Biochemist: A loop phenylalanine, flanked by a proline and two cysteines, marks this site on an LppP/LprE family lipoprotein from Gordonia.

The target sequence is: MNRRALYVSITAAAMACSLAACNTAQPHTATPSSEVNEPTATISTTATGVDTAPQIASGEPTPNPTAVTTTTQPAAPYGSGHGLCFDLNSRLAKDSMESLGVDSNGGQWQVDGASNHPLSGGCGLDWLKVDGSGFGDATYTSRVLLFQGGAFVGTVEPHEYSYTSIAGDTLESVTVKYRWLRSDDPFCCPQGGPTTVTASVSNGSIVRDGQFPPPVK

The starting minibinder is: MDKEERKKRLRLNLKHLEKIIKEFERGENPEEAEKLIYPSPNGSKPEPIYNLEDAKEAYEVVKEMLKK

A model of the two together, with the target as the first chain:
Amino acid sequence: MNRRALYVSITAAAMACSLAACNTAQPHTATPSSEVNEPTATISTTATGVDTAPQIASGEPTPNPTAVTTTTQPAAPYGSGHGLCFDLNSRLAKDSMESLGVDSNGGQWQVDGASNHPLSGGCGLDWLKVDGSGFGDATYTSRVLLFQGGAFVGTVEPHEYSYTSIAGDTLESVTVKYRWLRSDDPFCCPQGGPTTVTASVSNGSIVRDGQFPPPVK
Amino acid sequence: MDKEERKKRLRLNLKHLEKIIKEFERGENPEEAEKLIYPSPNGSKPEPIYNLEDAKEAYEVVKEMLKK
């Protein structure tokens, strides 16, 4: 059982770089070959009166010549990629983590996990859990970052908290569970809590239901 | 956390690990073993304890931390 040595050094994998977040979204186009019917190159409408009915004419600001347009599929949000509403390799993910600065002990934030909602199911709330690397014990803190519509909205927590985990999510919410050390708890085994907070975003503002840990004195 | 409180919590962690080790040695499945959290010099997250050898390794790590 000697695999526990420094597994830390393996993190060098963070290099993927090359991902143009938006461009991949087009391939769903595999419709391919297409243009269904009706389309031209840039304008691959079927060269025809395919556009049989100018039905779309009614108030369409920028109709696609293929008449097919822009209509039913919302554009993939900024920060999406790899079929997901939120791509860990995106600039959105990177910039939001950088905006947090360092943890309370000067360490960098490290990714622990994120939502994995597929683009095909529609996008709502996405989240990214990061853990502080500046701690020398089990009290390392975490933050849960929230995203909607391709924007970083903020964090679930008003402060850094230790012993944080994701208890579940839906397309439009995430539930975070917190525990804390009581006065005689060993580091392994916080007996404070659990308490949960369910977060969602309404009109651009984070709505939180539940209780955070009590203040540490 | 001040130094004395940290040492207190490390001693409590050793006592908990002693219990876990004894349970594994009796062939039991300690219900909290997978949640053991021990400090790491680089801030790495702790790994779950699945078996006796994992528990003994964690015990030695905490014991070494108490010497500092």

How do they meet?

Structural biologist: All the structures and binding outcomes here are computational estimates, with no measurements behind them. That phenylalanine is Phe187. The binder's first helix lies against its loop, while a binder loop reaches the target's Asp112 and Asp131. The binder has 68 residues, so higher numbers belong to the target, and lower ones to the binder unless I say otherwise.

Biochemist: What do R9F, K45F and P48Y do together?

Structural biologist: This mutant is predicted to bind far more weakly. Originally, Arg9 hydrogen-bonds to the target backbone, Lys45 forms salt bridges with Asp112 and Asp131, and the Pro48 backbone bonds to the target's Arg4. Phenylalanines cannot supply those polar side-chain interactions, a plausible cause, but the mutant's placement is too uncertain to describe new contacts.

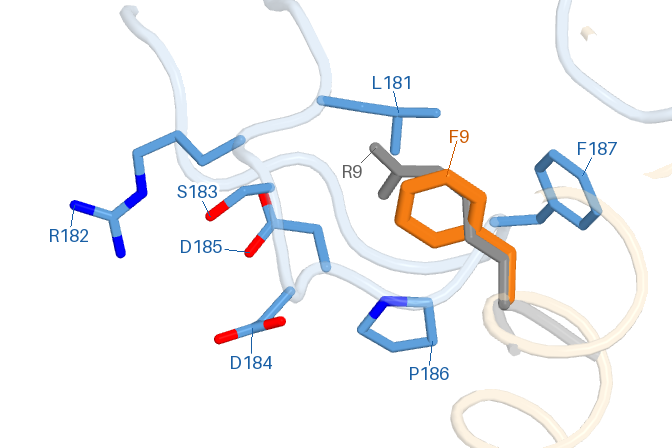
R9F overlaid on the earlier pose beside target residues Leu181 to Phe187, with the old side chain gray, the new orange and the target blue. Dashes in these pictures mark polar contacts in a single prediction; the text counts only contacts that most of the models share.

Biochemist: What about K35E with S40A?

Structural biologist: Predicted affinity increases, making this the current lead. Both loop residues only grazed the target, and neither replacement keeps a stable contact. The binder shifts, bringing Leu36 against Cys189 and Lys45 against Phe135, while Pro39 trades Asp137 for Ala138. The benefit may be indirect, and neither substitution can be credited alone.

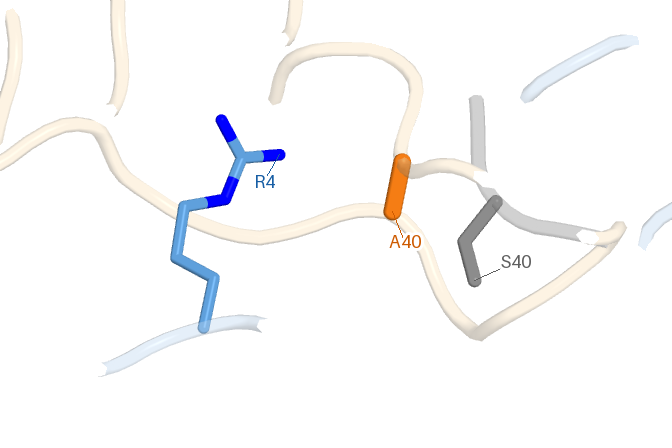
S40A, shown with the target's Arg4.

Biochemist: And adding N13D?

Structural biologist: It is predicted to strengthen binding and joins the current lead. Like asparagine, Asp13 on the first helix hydrogen-bonds to the backbone of Phe187 and Cys188, and its charged carboxylate may accept those bonds more strongly. The binder also resettles: the three contacts just gained disappear, but Pro39 meets Asp137 and Phe187, and Ile37 bonds to Cys188 backbone to backbone.

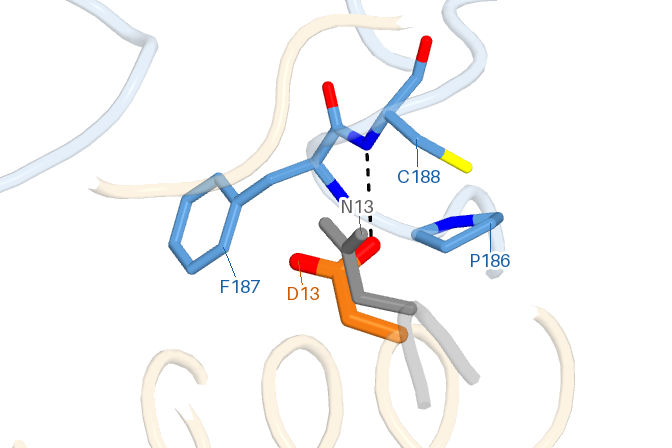
N13D beside the target's Pro186, Phe187 and Cys188.

Biochemist: How does D13H with M65D compare?

Structural biologist: It gives a large predicted loss. His13 touches Phe187 and Cys188 but makes neither backbone hydrogen bond, and Lys45 leaves Tyr140. On the second helix, position 65 gives up only a faint contact. The missing bonds are my main suspect, although the substitutions aren't separated.

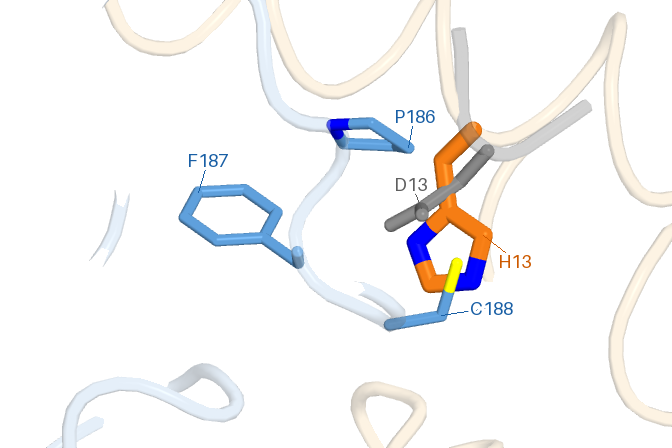
D13H with target residues Pro186 to Cys188.

Biochemist: What happens with F24Y, E34P and I37K?

Structural biologist: The mutant is predicted to bind more tightly, and all three carry forward into the current lead. In the loop, Lys37 retains isoleucine's Tyr163 contact and backbone bond, while resting against Cys188 instead of Ala138. Positions 24 and 34 make no lasting target contact before or after. Proline might stiffen the loop, but each substitution's share is unknown.

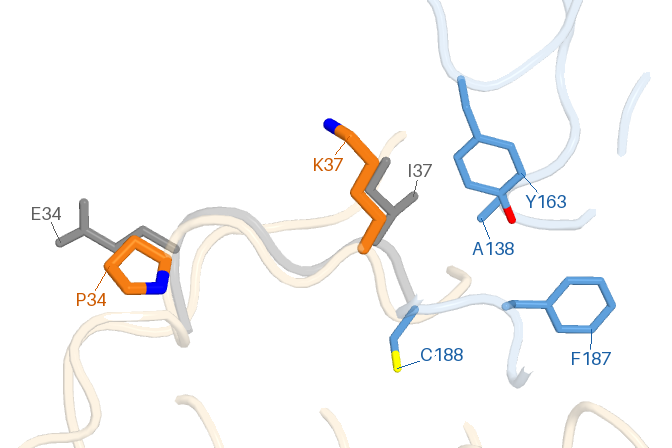
I37K and E34P with the target's Ala138, Tyr163, Phe187 and Cys188.

Biochemist: And L12E with P39A?

Structural biologist: Predicted affinity decreases sharply. Leu12 lies against Asp184 and Pro186, whereas Glu12 keeps only Pro186. Ala39 retains Phe187 but loses Asp137, and Lys8 drops its hydrogen bond to the Ser183 backbone. Repulsion between glutamate and Asp184 could contribute, as could a floppier binder loop.

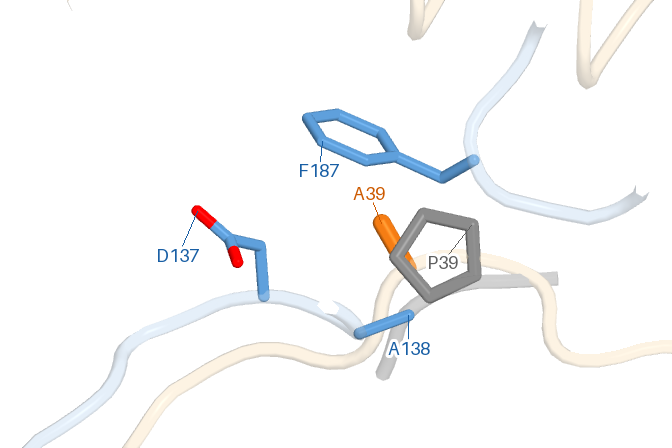
P39A near the target's Asp137, Ala138 and Phe187.

Biochemist: What comes of R9P and Y38L?

Structural biologist: This is expected to be a much weaker binder. In the current lead, Arg9 lies against Leu181 and Phe187 and bonds to the backbone of Arg182, Ser183 and Asp185. Proline touches Pro186 and Phe187, but donates no hydrogen bonds and may distort the helix. Leu38 also loses tyrosine's contact with Cys188.

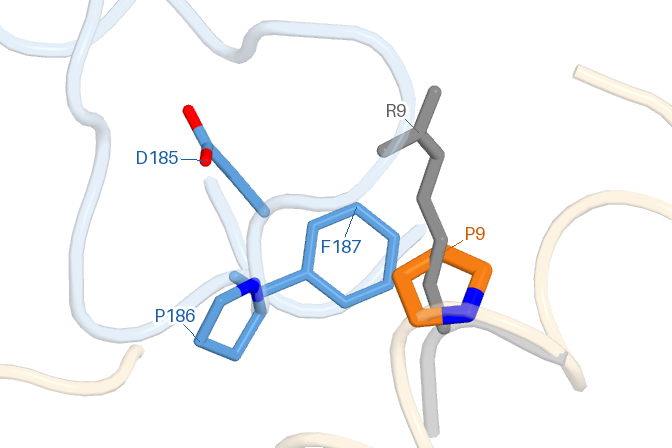
R9P, with the old binder overlaid on the new pose, beside the target's Asp185, Pro186 and Phe187.

Biochemist: What does H16F do alone?

Structural biologist: It is predicted to weaken binding greatly. Either ring reaches from the first helix to Cys188 and Cys189, so although the binder shifts, the contacts don't explain the loss.

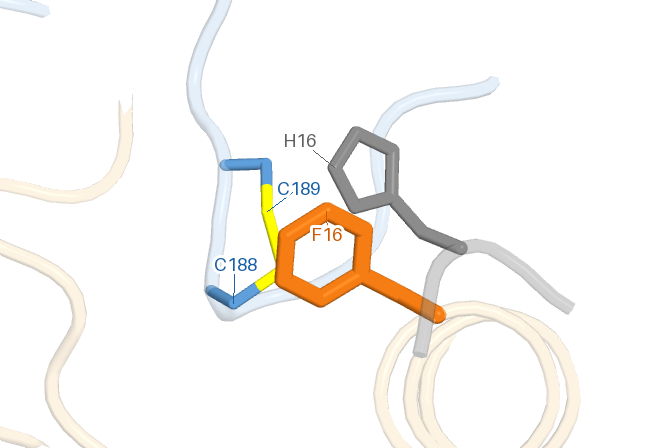
H16F beside the target's Cys188 and Cys189.

Biochemist: How about R9M with K45S?

Structural biologist: The predicted loss is large. Met9 touches Asp184 and Phe187 without arginine's hydrogen bonds. Ser45 loses both salt bridges and the Tyr140 contact, and Lys37 leaves Tyr163. Removing two positive charges probably suits this acidic surface poorly.

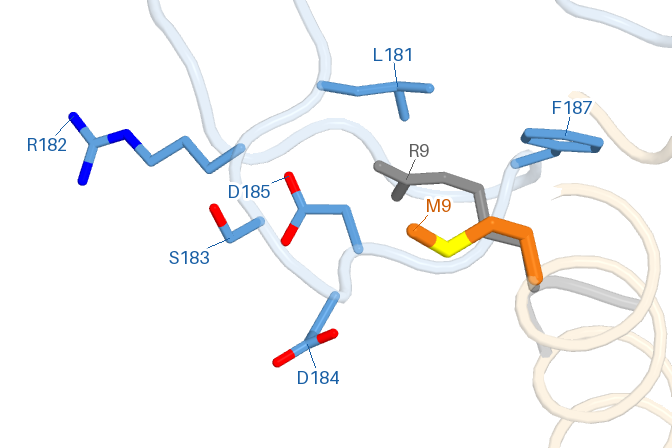
R9M with target residues Leu181 to Asp185 and Phe187.

Biochemist: And L10Y?

Structural biologist: That mutant is predicted to bind more weakly. Tyrosine, like leucine, meets Phe187 from the first helix, but the binder moves and Pro39 loses both Asp137 and Phe187. The larger ring may crowd the arrangement around the phenylalanine.

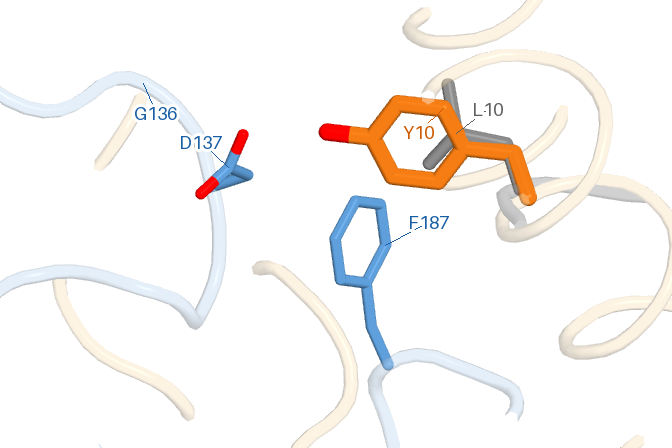
L10Y near the target's Gly136, Asp137 and Phe187.

Biochemist: What about L10R, D54L and M65W?

Structural biologist: Predicted affinity falls steeply. Arg10 keeps Phe187 and adds a hydrogen bond to the Gly136 backbone, Trp65 settles against Gly136, and position 54 loses only a glancing touch with the target's Tyr7. The pose changes, but these contacts offer no clear explanation. An added hydrogen bond need not improve a design.

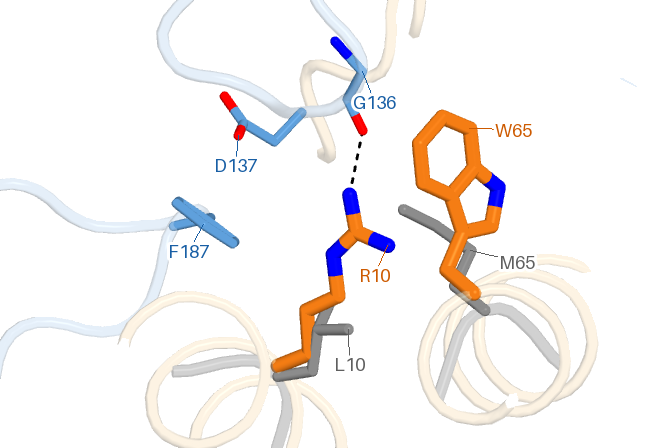
L10R and M65W with the target's Gly136, Asp137 and Phe187.

Biochemist: How do R9K, L36F and E47L fare?

Structural biologist: Together they are predicted to weaken binding. Lys9 preserves arginine's contacts, Phe36 meets Cys189 more fully than leucine does, and Leu47 brushes the target's Arg3. Pro46 gains Ala138, while Lys8 loses its Ser183 bond. That bond might matter, but the cause is unresolved.

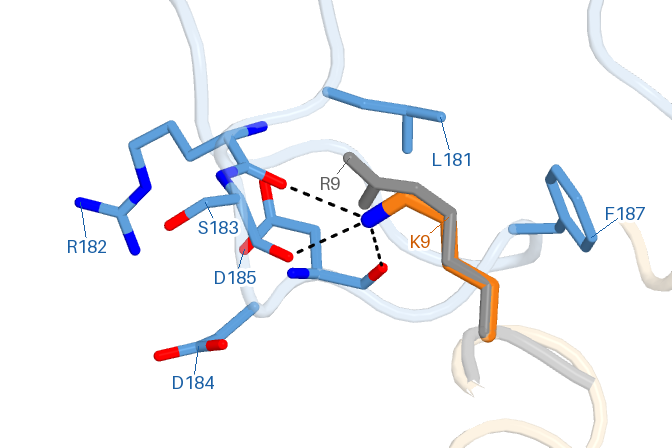
R9K beside target residues Leu181 to Asp185 and Phe187.

Biochemist: And R6K, D13V and G43W?

Structural biologist: Expect a far weaker binder. Lys6 keeps arginine's salt bridge to Asp137 but loses its bond to the Gly136 backbone. Val13 still touches Pro186 and Phe187 but cannot make aspartate's hydrogen bonds. Trp43 lies against Gly136 and Asp137, giving up glycine's backbone bond to Phe135, and Lys37 loses its bond to Cys188. Packing apparently fails to replace this polar network.

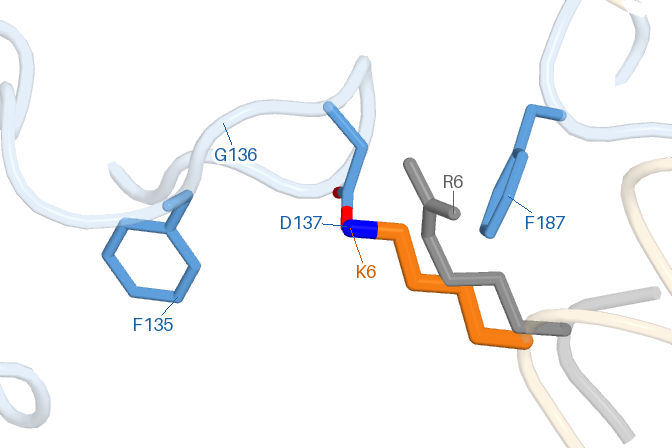
R6K with the target's Phe135, Gly136, Asp137 and Phe187.

Biochemist: What does R9H do by itself?

Structural biologist: Predicted affinity is essentially unchanged, and the current lead keeps arginine. His9 retains Leu181, Phe187 and the Asp185 backbone bond, but no longer bonds to Arg182 or Ser183. Those two bonds therefore seem dispensable here, perhaps offset by new packing of His9 against Ser183 and Leu12 against Asp185.

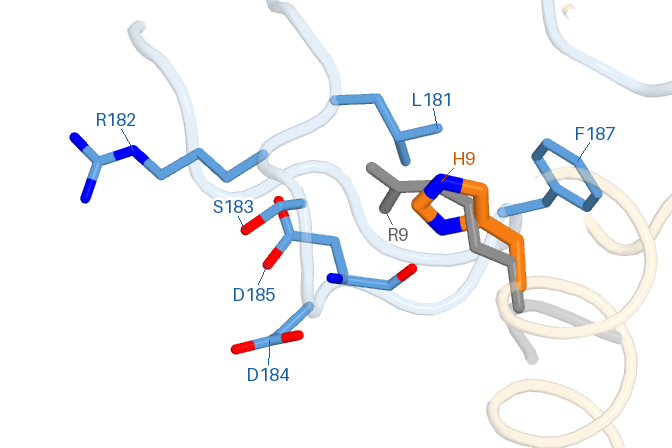
R9H among target residues Leu181 to Asp185 and Phe187.

Biochemist: And R9Q with K45R?

Structural biologist: The pair is predicted to bind much more weakly. Gln9 keeps Phe187 and the Asp185 bond but loses Leu181 and the other backbone bonds. Arg45 preserves both salt bridges but leaves Tyr140. Lys8, Lys37 and Pro39 lose contacts too. Fit may matter alongside charge, though either substitution could be responsible.

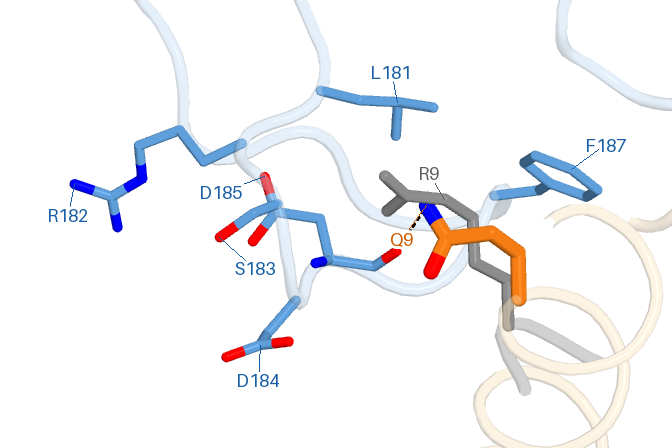
R9Q near target residues Leu181 to Asp185 and Phe187.

Biochemist: Which design comes out best overall?

Structural biologist: The current lead, carrying N13D, F24Y, E34P, K35E, I37K and S40A. It is predicted to bind far more tightly than the starting design, with a confidently modelled interface.

Its sequence is: MDKEERKKRLRLDLKHLEKIIKEYERGENPEEAPELKYPAPNGSKPEPIYNLEDAKEAYEVVKEMLKK

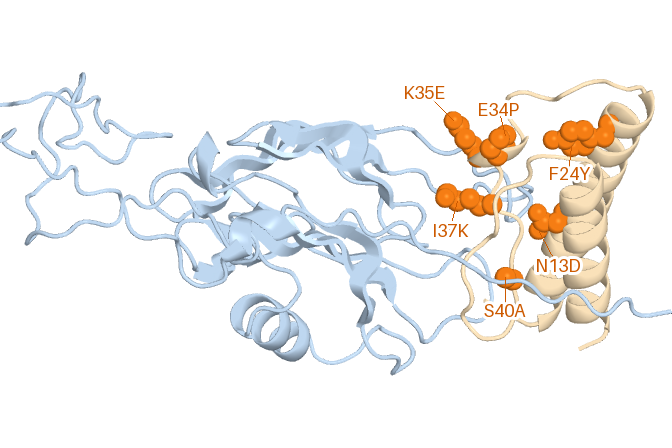
The final complex, with the target pale blue, the binder pale orange and side chains that differ from the start as orange spheres.

Biochemist: So what does this target want from a binder?

Structural biologist: The predictions favor surrounding Phe187 while hydrogen-bonding to the nearby target backbone. On the binder's first helix, that means aspartate at 13, leucine over tyrosine at 10, histidine over phenylalanine at 16, and arginine or histidine at 9, combining Leu181 packing with an Asp185 bond. Single substitutions support each of these.

Combined substitutions suggest, less firmly, keeping Arg6 by Gly136 and Asp137, and nonpolar Leu12 against Pro186. In the binder loop, they favor Pro39 against Phe187, backbone bonds from positions 37 and 43, and Lys45 reaching Asp112, Asp131 and Tyr140. The predictions argue against trading these hydrogen bonds and salt bridges for hydrophobic bulk, putting proline in the contact helix, or placing an acid beside Asp184.